# Design review: a minibinder against FeaR

The target is the transcriptional activator FeaR from Pseudovibrio, or possibly one domain of it. Its binding site consists mostly of strands and loops, with acidic and aromatic side chains, and the 83-residue binder meets it with helices 1 and 3.

Target sequence: MSEAIQAAPIAGLPRNSFSLDSIRRKDRFAFWRESLACLCEAEIHRGEDQLDFFGEIKSVLFDSLMLSQVTAQAHIANRTNAAMARDGVDHYLLMVHDEGDAEFYAGHKSVSLNKGDCIFLDFSQEGGSFSGSYSNRSILIAREQLAPLLQGPDDSNLKTLPAAHPLNVILREHLSSISAQTSKLTMQQAQQLVPATMGLIAACLNGMPHESEAGQEGVNLALMTRARRIVEANLTNPNLSPNYLGGAINVSRSKLYELFLAFGGVSKYIRDRRMKAVLRALLDPRNAYRATYQVALDFGFLNESSFSRMFKQHFGYSPREVRTKSFEVTAAVQGDLQRGRKYEDWILNLS

Starting binder: GEARARAKNRVLFADKALIYFRKNGQKTPEQRRILRELERTYDQMVEVVRTDPLDEARFDRLFARFRELIRQQVREIALWRAR

Structure prediction before any mutation:
């Protein structure tokens, strides 16, 4: 009689953390920049000493929410239309400012944060920030989960609640409470808490005045968002093409070209997204034994020499060099490289 | 102590703002005027941080002025881009 193997309920939510301390000093800022690339383009001065750049991110996957705690050295962060088209991310971010100073801006508006202030960011909109060395806590929220609860889904960017505001106090205490329980909660229990958390965030945002209404620019943004999601969902689909995409969002070829004009056209946009996906796949340990060209084939790159040339032109190093660089990393550093990629994967797949 | 460390971090913040505005905030005479004021205020902040004892009240006033200049410059850049 064989022993039955019983699966115990799994306590603890999926978590990931990485620190630049285990990365070679000269590579720290480049790694930080790449880890955040799906949210923003991090920048420091070209002549600035990048050798001691500090950064640490601790994240917990809370069902359709990603909770993060960030500590980082001073840098600039930019969110551009090109970056949005490149990464396809349109999440909302609720951020509680714990230490340091930061200025956030979008269009003609800018907001300074004090300790304890809460800010809402919309990653479907251009903007940026300047910061000293800082720490914060945040909730990254998939647009599909929060937007239906909002009266103005596109009117949430840069809204703030001062530290003393009662709703901020409630939000901070709620965030602190759920964060303290992440090692004991199951994913099923986290799922039960998500609607309450969303309701609280929506109540805060809906209580503020509306500043904008939908127009032709809003319609084009919505079409771009749908187009980006279809591209991301179909990167390995050999049928993905301008015609496929135009049919999927019900627009003419002429309109599709117009929507993607800033990126040099929809064909270039698709190719660039596929290139990024190949890079991610090459860095994924699950693909370590696959030839670089075999990985590229999954994403529709049919000519090896053309692919290698385009890849090097796009990233500055060849597909083989990506694999060689990864293997030169020490055992201690290798774990943080994987955790950086896992952080990006969680952001890209948050739903 | 902690007050000096916080002031030094605020100088780092101001340095990042200046890097951005030197690159992106020099298209009009008004943008250039505000940038010069940002530079001057930054230099004063650095002077106060290097002085012992730390004049916290003066540093706080300089930092508040620096943040106000940031708001003005962001608005000026947005006005130029709208043209």
């Amino acid at each position: 009689m064989s022993e039955a193997i019983q699966a115990a309920p799994i306590a603890g939510l999926p978590r990931n953390s990485f620190s630049l301390d285990s990365i070679r000093r000269k590579d720290r800022f480049a790694f930080w920049r790449e880890s955040l690339a799906c949210l923003c383009e991090a920048e420091i001065h070209r002549g600035e000493d990048q050798l001691d750049f500090f950064g640490e991110i601790k994240s917990v996957l809370f069902d359709s929410l990603m909770l993060s705690q960030v500590t980082a050295q001073a840098h600039i962060a930019n969110r551009t239309n090109a970056a949005m088209a490149r990464d396809g991310v349109d999440h909302y971010l609720l951020m509680v400012h714990d230490e340091g100073d930061a200025e956030f801006y979008a269009g003609h508006k800018s907001v300074s944060l004090n300790k304890g202030d809460c800010i809402f960011l919309d990653f479907s909109q251009e903007g940026g920030s300047f910061s000293g060395s800082y720490s914060n806590r945040s909730i990254l929220i998939a647009r599909e989960q929060l937007a239906p609860l909002l009266q103005g889904p596109d009117d949430s960017n840069l809204k703030t609640l001062p530290a003393a505001h009662p709703l901020n106090v409630i939000l901070r205490e709620h965030l602190s409470s759920i964060s303290a329980q992440t090692s004991k909660l199951t994913m099923q229990q986290a799922q039960q808490l998500v609607p309450a958390t969303m309701g609280l965030i929506a109540a805060c945002l809906n209580g503020m005045p509306h500043e904008s209404e939908a127009g032709q620019e809003g319609v084009n943004l919505a079409l771009m968002t749908r187009a980006r999601r279809i591209v991301e969902a179909n990167l390995t689909n050999p049928n993905l093409s301008p015609n496929y995409l135009g049919g999927a969002i019900n627009v003419s070829r002429s309109k599709l070209y117009e929507l993607f004009l800033a990126f040099g056209g929809v064909s270039k946009y698709i190719r660039d997204r596929r290139m990024k996906a190949v890079l991610r796949a090459l860095l994924d340990p699950r693909n370590a034994y696959r030839a670089t060209y075999q990985v590229a084939l999954d994403f529709g790159f049919l000519n090896e020499s053309s692919f290698s040339r385009m890849f090097k032109q796009h990233f500055g190093y060849s597909p083989r060099e990506v694999r060689t660089k990864s293997f030169e990393v020490t055992a201690a550093v290798q774990g943080d490289l994987q955790r950086g990629r896992k952080y990006e994967d969680w952001i890209l797949n948050l739903s | 102590g902690e007050a000096r460390a916080r002031a030094k971090n605020r100088v780092l913040f101001a340095d990042k703002a200046l890097i951005y505005f030197r690159k992106n905030g020099q298209k009009t005479p008004e943008q250039r005027r505000i940038l010069r004021e940002l530079e001057r205020t930054y230099d004063q902040m650095v002077e106060v941080v290097r002085t012992d004892p730390l004049d916290e009240a003066r540093f706080d006033r300089l930092f508040a002025r620096f943040r106000e200049l940031i708001r003005q410059q962001v608005r000026e850049i947005a006005l130029w881009r709208a043209r």

All structures and outcomes here are computed predictions, and no binding was measured. Each round mutates the best design so far and is compared with it.

## Round 1: A17L

With A17L, the predicted complex seems far more loosely bound. The binder's A17, in helix 1, rests against the target's F130, and leucine leaves no reliable pose. There may be room here for only a small side chain, and alanine stays.

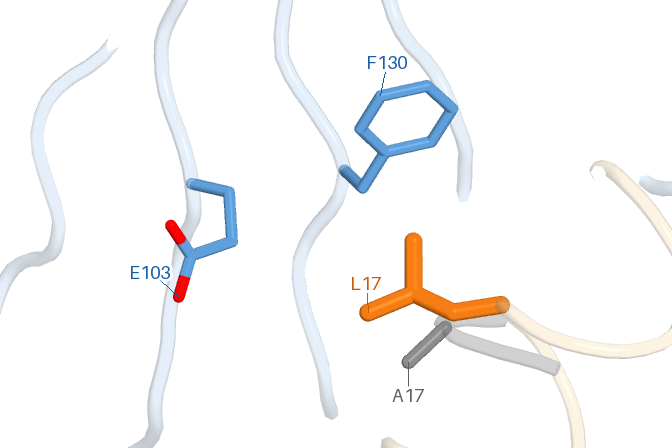
A17L beside the target's E103 and F130, with the old side chain gray, the new one orange and target residues blue. Each close-up shows one of several predicted models, with close polar atoms joined by dashes; a bond that most other predictions lack is treated as absent in the text.

## Round 2: A57E

Modeling suggests that, upon A57E, the binder retains its affinity. Neither residue at this helix 3 position makes steady contact with the target, which probably explains the tolerance. The mutation is not kept.

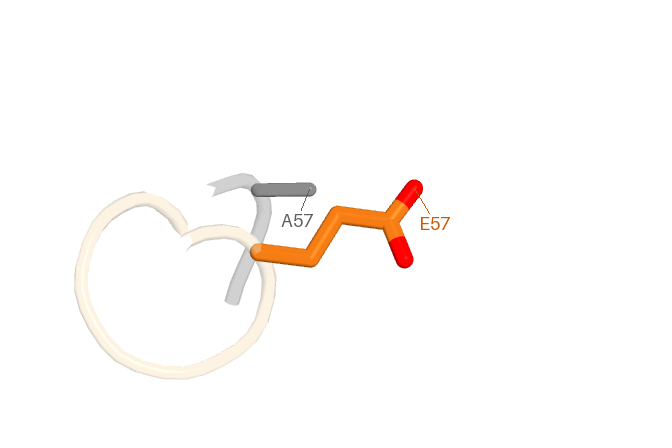
A57E, with no target residue near enough to draw.

## Round 3: F63E

The predicted binding call for F63E is a large loss. The binder's F63, in helix 3, lies against the target's D101, and the variant cannot be placed confidently. Glutamate may repel that aspartate, or losing the ring may disturb the binder's own packing. F63 stays.

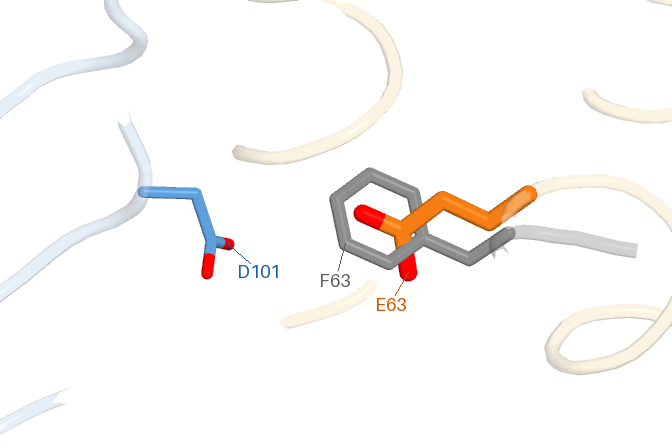
F63E and the target's D101.

## Round 4: N9D

With N9D, the modeled complex seems more loosely bound. The binder's N9, in helix 1, touches the target's G132 and S133 and hydrogen bonds to the S133 backbone. Aspartate preserves this and adds a hydrogen bond to S133, but brings negative charge near the target's D101. The binder's Y20 also loses its hydrogen bond to the target's Y105. The costs apparently outweigh the new bond, and N9 stays.

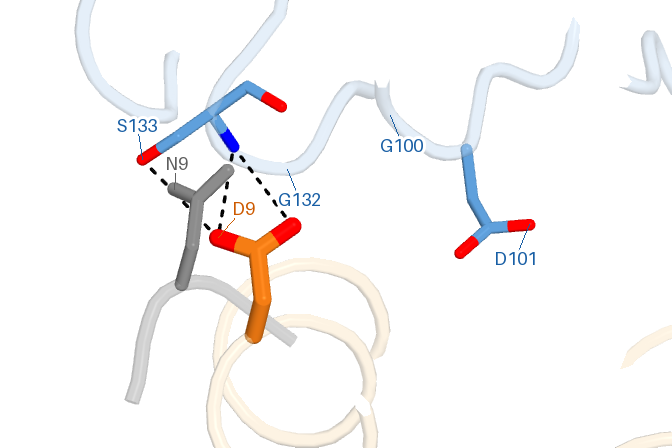
N9D among the target's G100, D101, G132 and S133.

## Round 5: A17R

Modeling suggests that, upon A17R, the binder loses much of its affinity. Alanine's contact with the target's F130 again gives way to an uncertain pose. Since leucine and arginine fare alike despite their different chemistry, size is the likely problem. A17 remains.

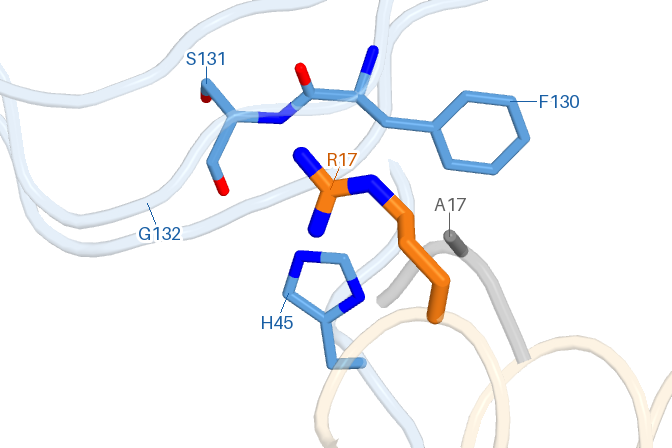
A17R with the target's H45, F130, S131 and G132.

## Round 6: A78G

The predicted binding call for A78G is a gain. The binder's A78, in helix 3, leans on the target's H108, whereas glycine only grazes H108 and G107. Meanwhile, the binder's V74 picks up contact with the target's K109. Removing the methyl group may let the helix settle better against this edge of the site. A78G is carried forward.

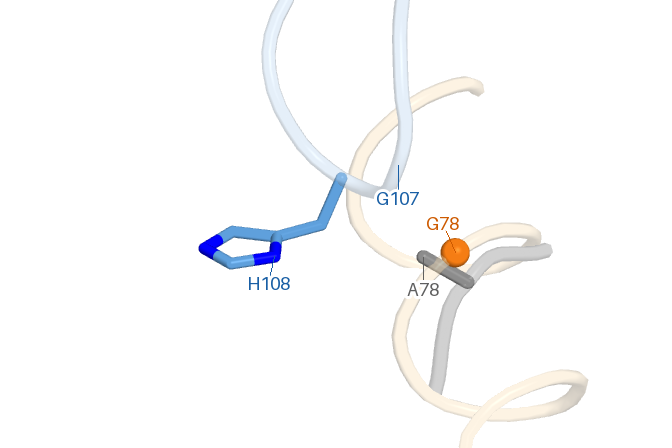
A78G beside the target's G107 and H108.

## Round 7: I70M

With I70M, the predicted complex seems more loosely bound. Both residues at this helix 3 position touch the target's E103 and F130. The binder's R71 gains a hydrogen bond to the target's S112, but the binder's V74 loses contact with the target's H108 and K109. The longer methionine may shift the helix, so I70 stays.

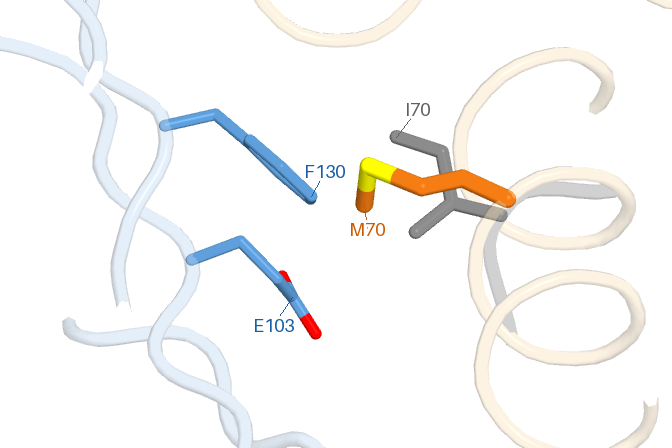
I70M with the target's E103 and F130, the old binder laid onto the new pose.

## Round 8: L12M

Modeling suggests that, upon L12M, affinity holds about steady. The binder's L12, in helix 1, only brushes the target's A74, G132 and S133, and methionine brushes A74 alone. Such light contact probably contributes little, and the mutation is set aside.

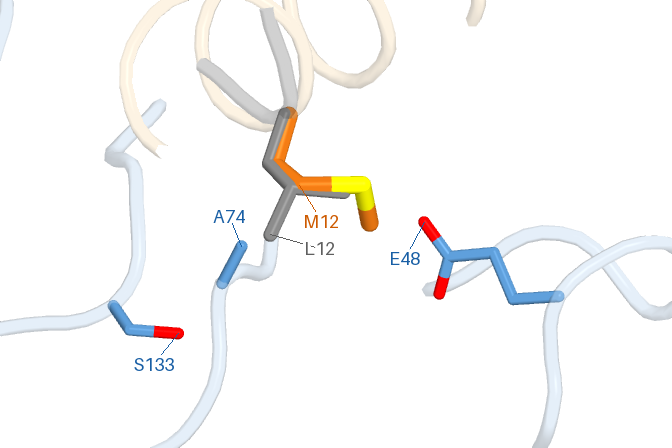
L12M near the target's E48, A74 and S133.

## Round 9: F13R

The predicted binding call for F13R is a large loss. The binder's F13, in helix 1, sits against the target's D101, A102, E103, F130 and S131, while arginine yields no dependable pose. Despite the nearby acids, this enclosed spot seems to need nonpolar packing, perhaps because a charge is costly to bury. F13R is dropped.

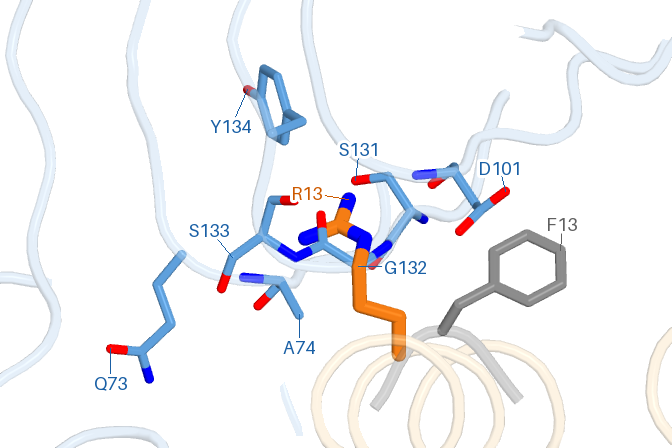
F13R laid onto the earlier design's pose, with target residues including D101, S131 and G132.

## Round 10: V74D

With V74D, the modeled complex seems far more loosely bound. The binder's V74, in helix 3, nestles against the target's Y105, H108, K109 and S110. With aspartate the pose becomes uncertain, plausibly because a carboxylate is poorly solvated in this patch, even beside a lysine. V74 stays.

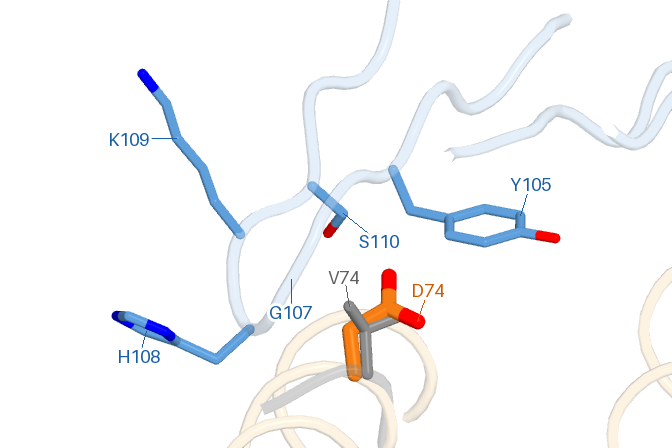
V74D laid onto the earlier design's pose, with the target's Y105, G107, H108, K109 and S110.

## Round 11: K23Q

Modeling suggests that, upon K23Q, the binder keeps about the same affinity. Its K23, in helix 1, forms a salt bridge with the target's E43, which glutamine hardly reaches. The bridge seems to add little, perhaps because water competes for both charges. The mutation is not adopted.

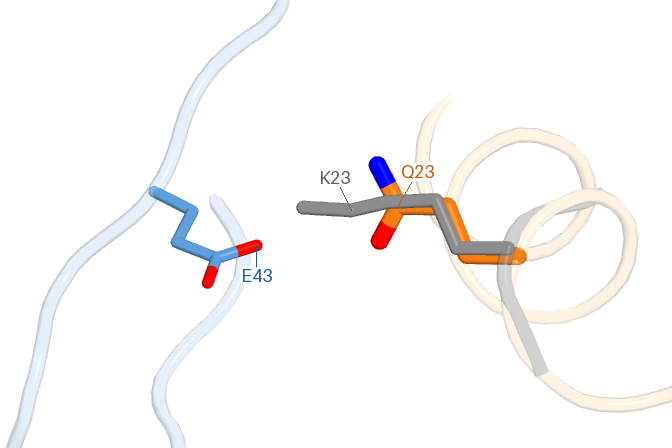
K23Q and the target's E43.

## Round 12: R67S

The predicted binding call for R67S is a loss. The binder's R67, in helix 3, forms a salt bridge with the target's D101 and rests on S112. Serine, short and neutral, makes no steady contact. Arginine's reach and charge both appear useful here, and it stays.

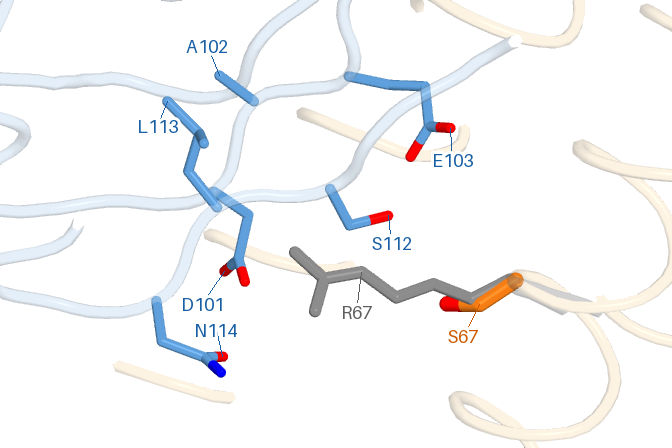
R67S facing target residues including D101, E103 and S112.

## Round 13: I19L

With I19L, the predicted complex seems more tightly bound. The binder's I19, in helix 1, touches the target's H45 and I76, and leucine also reaches I44. The binder's D15 now rests on and hydrogen bonds to the target's H45, while trading a like-charge neighbor on the target, D49, for another, E48. The binder's K16 loses a salt bridge to D49. Leucine's different branching may seat the helix better, and I19L is carried forward.

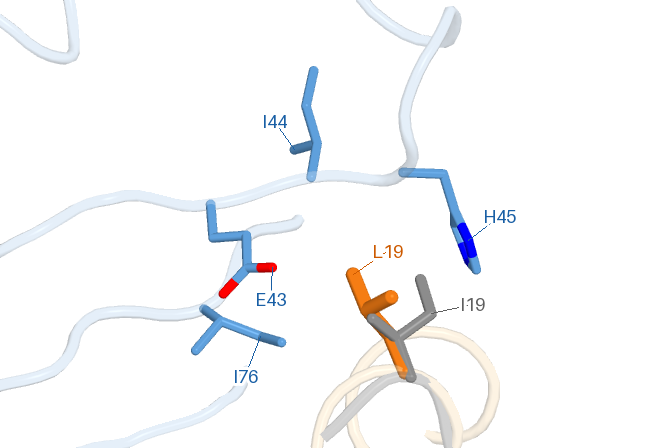
I19L with the target's E43, I44, H45 and I76.

## Round 14: F13L

Modeling suggests that, upon F13L, the binder gains affinity. Leucine gives up phenylalanine's contact with the target's F130 but keeps D101, A102, E103 and S131. Elsewhere, the binder's Y20 hydrogen bonds to the target's Y105, and its L12 and R67 settle against the target's A74 and E103, respectively. Its K23 and F63 lose packing against the target's E43 and D101.

A smaller side chain that remains nonpolar, unlike arginine, may let the surrounding residues fit better. F13L is carried forward.

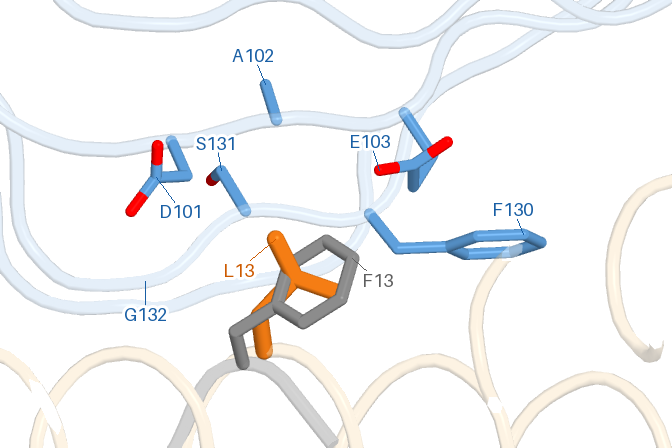
F13L among target residues including D101, A102, E103, F130 and S131.

## Round 15: L12F

The predicted binding call for L12F is no change. The binder's L12 now rests on the target's A74, whereas phenylalanine only skims A74, S131 and G132. The binder's K16 also loses its salt bridge to the target's E48, at no evident net cost. As with methionine, the position seems permissive, and L12 stays.

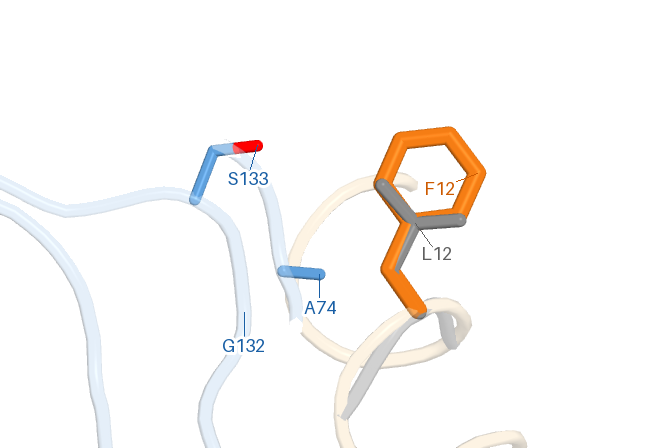
L12F near the target's A74, G132 and S133.

## Round 16: R67Y

With R67Y, the modeled complex seems far more loosely bound. The binder's R67 by now forms salt bridges with the target's D101 and E103, lies against E103 and S112, and hydrogen bonds to N114 and the L113 backbone. Tyrosine leaves no reliable pose. Like serine it lacks the charge, and its rigid ring may also crowd the site. R67 stays.

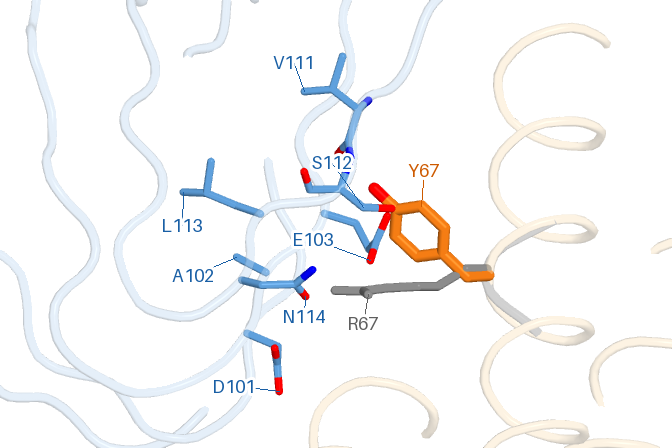
R67Y laid onto the earlier design's pose, with target residues including D101, E103, S112 and N114.

## The final design: F13L/I19L/A78G

The best design overall carries F13L/I19L/A78G. It is predicted to bind far better than the starting design, with a confidently modeled interface.

Final binder: GEARARAKNRVLLADKALLYFRKNGQKTPEQRRILRELERTYDQMVEVVRTDPLDEARFDRLFARFRELIRQQVREIGLWRAR

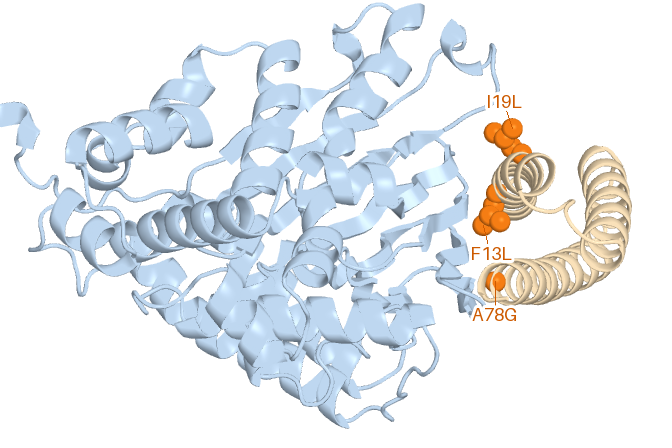
The final complex, with the target pale blue, the binder pale orange and the F13L/I19L/A78G side chains as orange spheres.

## What this target wants from a binder

The predictions favor closely fitted nonpolar side chains. On binder helix 1, that means leucine at 13 against the target's D101–E103 stretch, alanine at 17 against F130, and leucine at 19 against I44, H45 and I76. On helix 3, they favor isoleucine over methionine at 70, valine at 74 against the target's Y105 and H108–S110, and glycine over alanine at 78.

The charge that appears most valuable among those tested is the binder's R67, facing the target's D101 and E103. Binder positions 12, 23 and 57 tolerate the substitutions tried. The binder's R10, K16, Y20 and F21 also contact the target, but their importance is untested.

The predictions argue against bulk at binder position 17, arginine at 13, aspartate at 74 and removing the arginine at 67. They also disfavor acids at 9 and 63, both near the target's D101 in the starting design.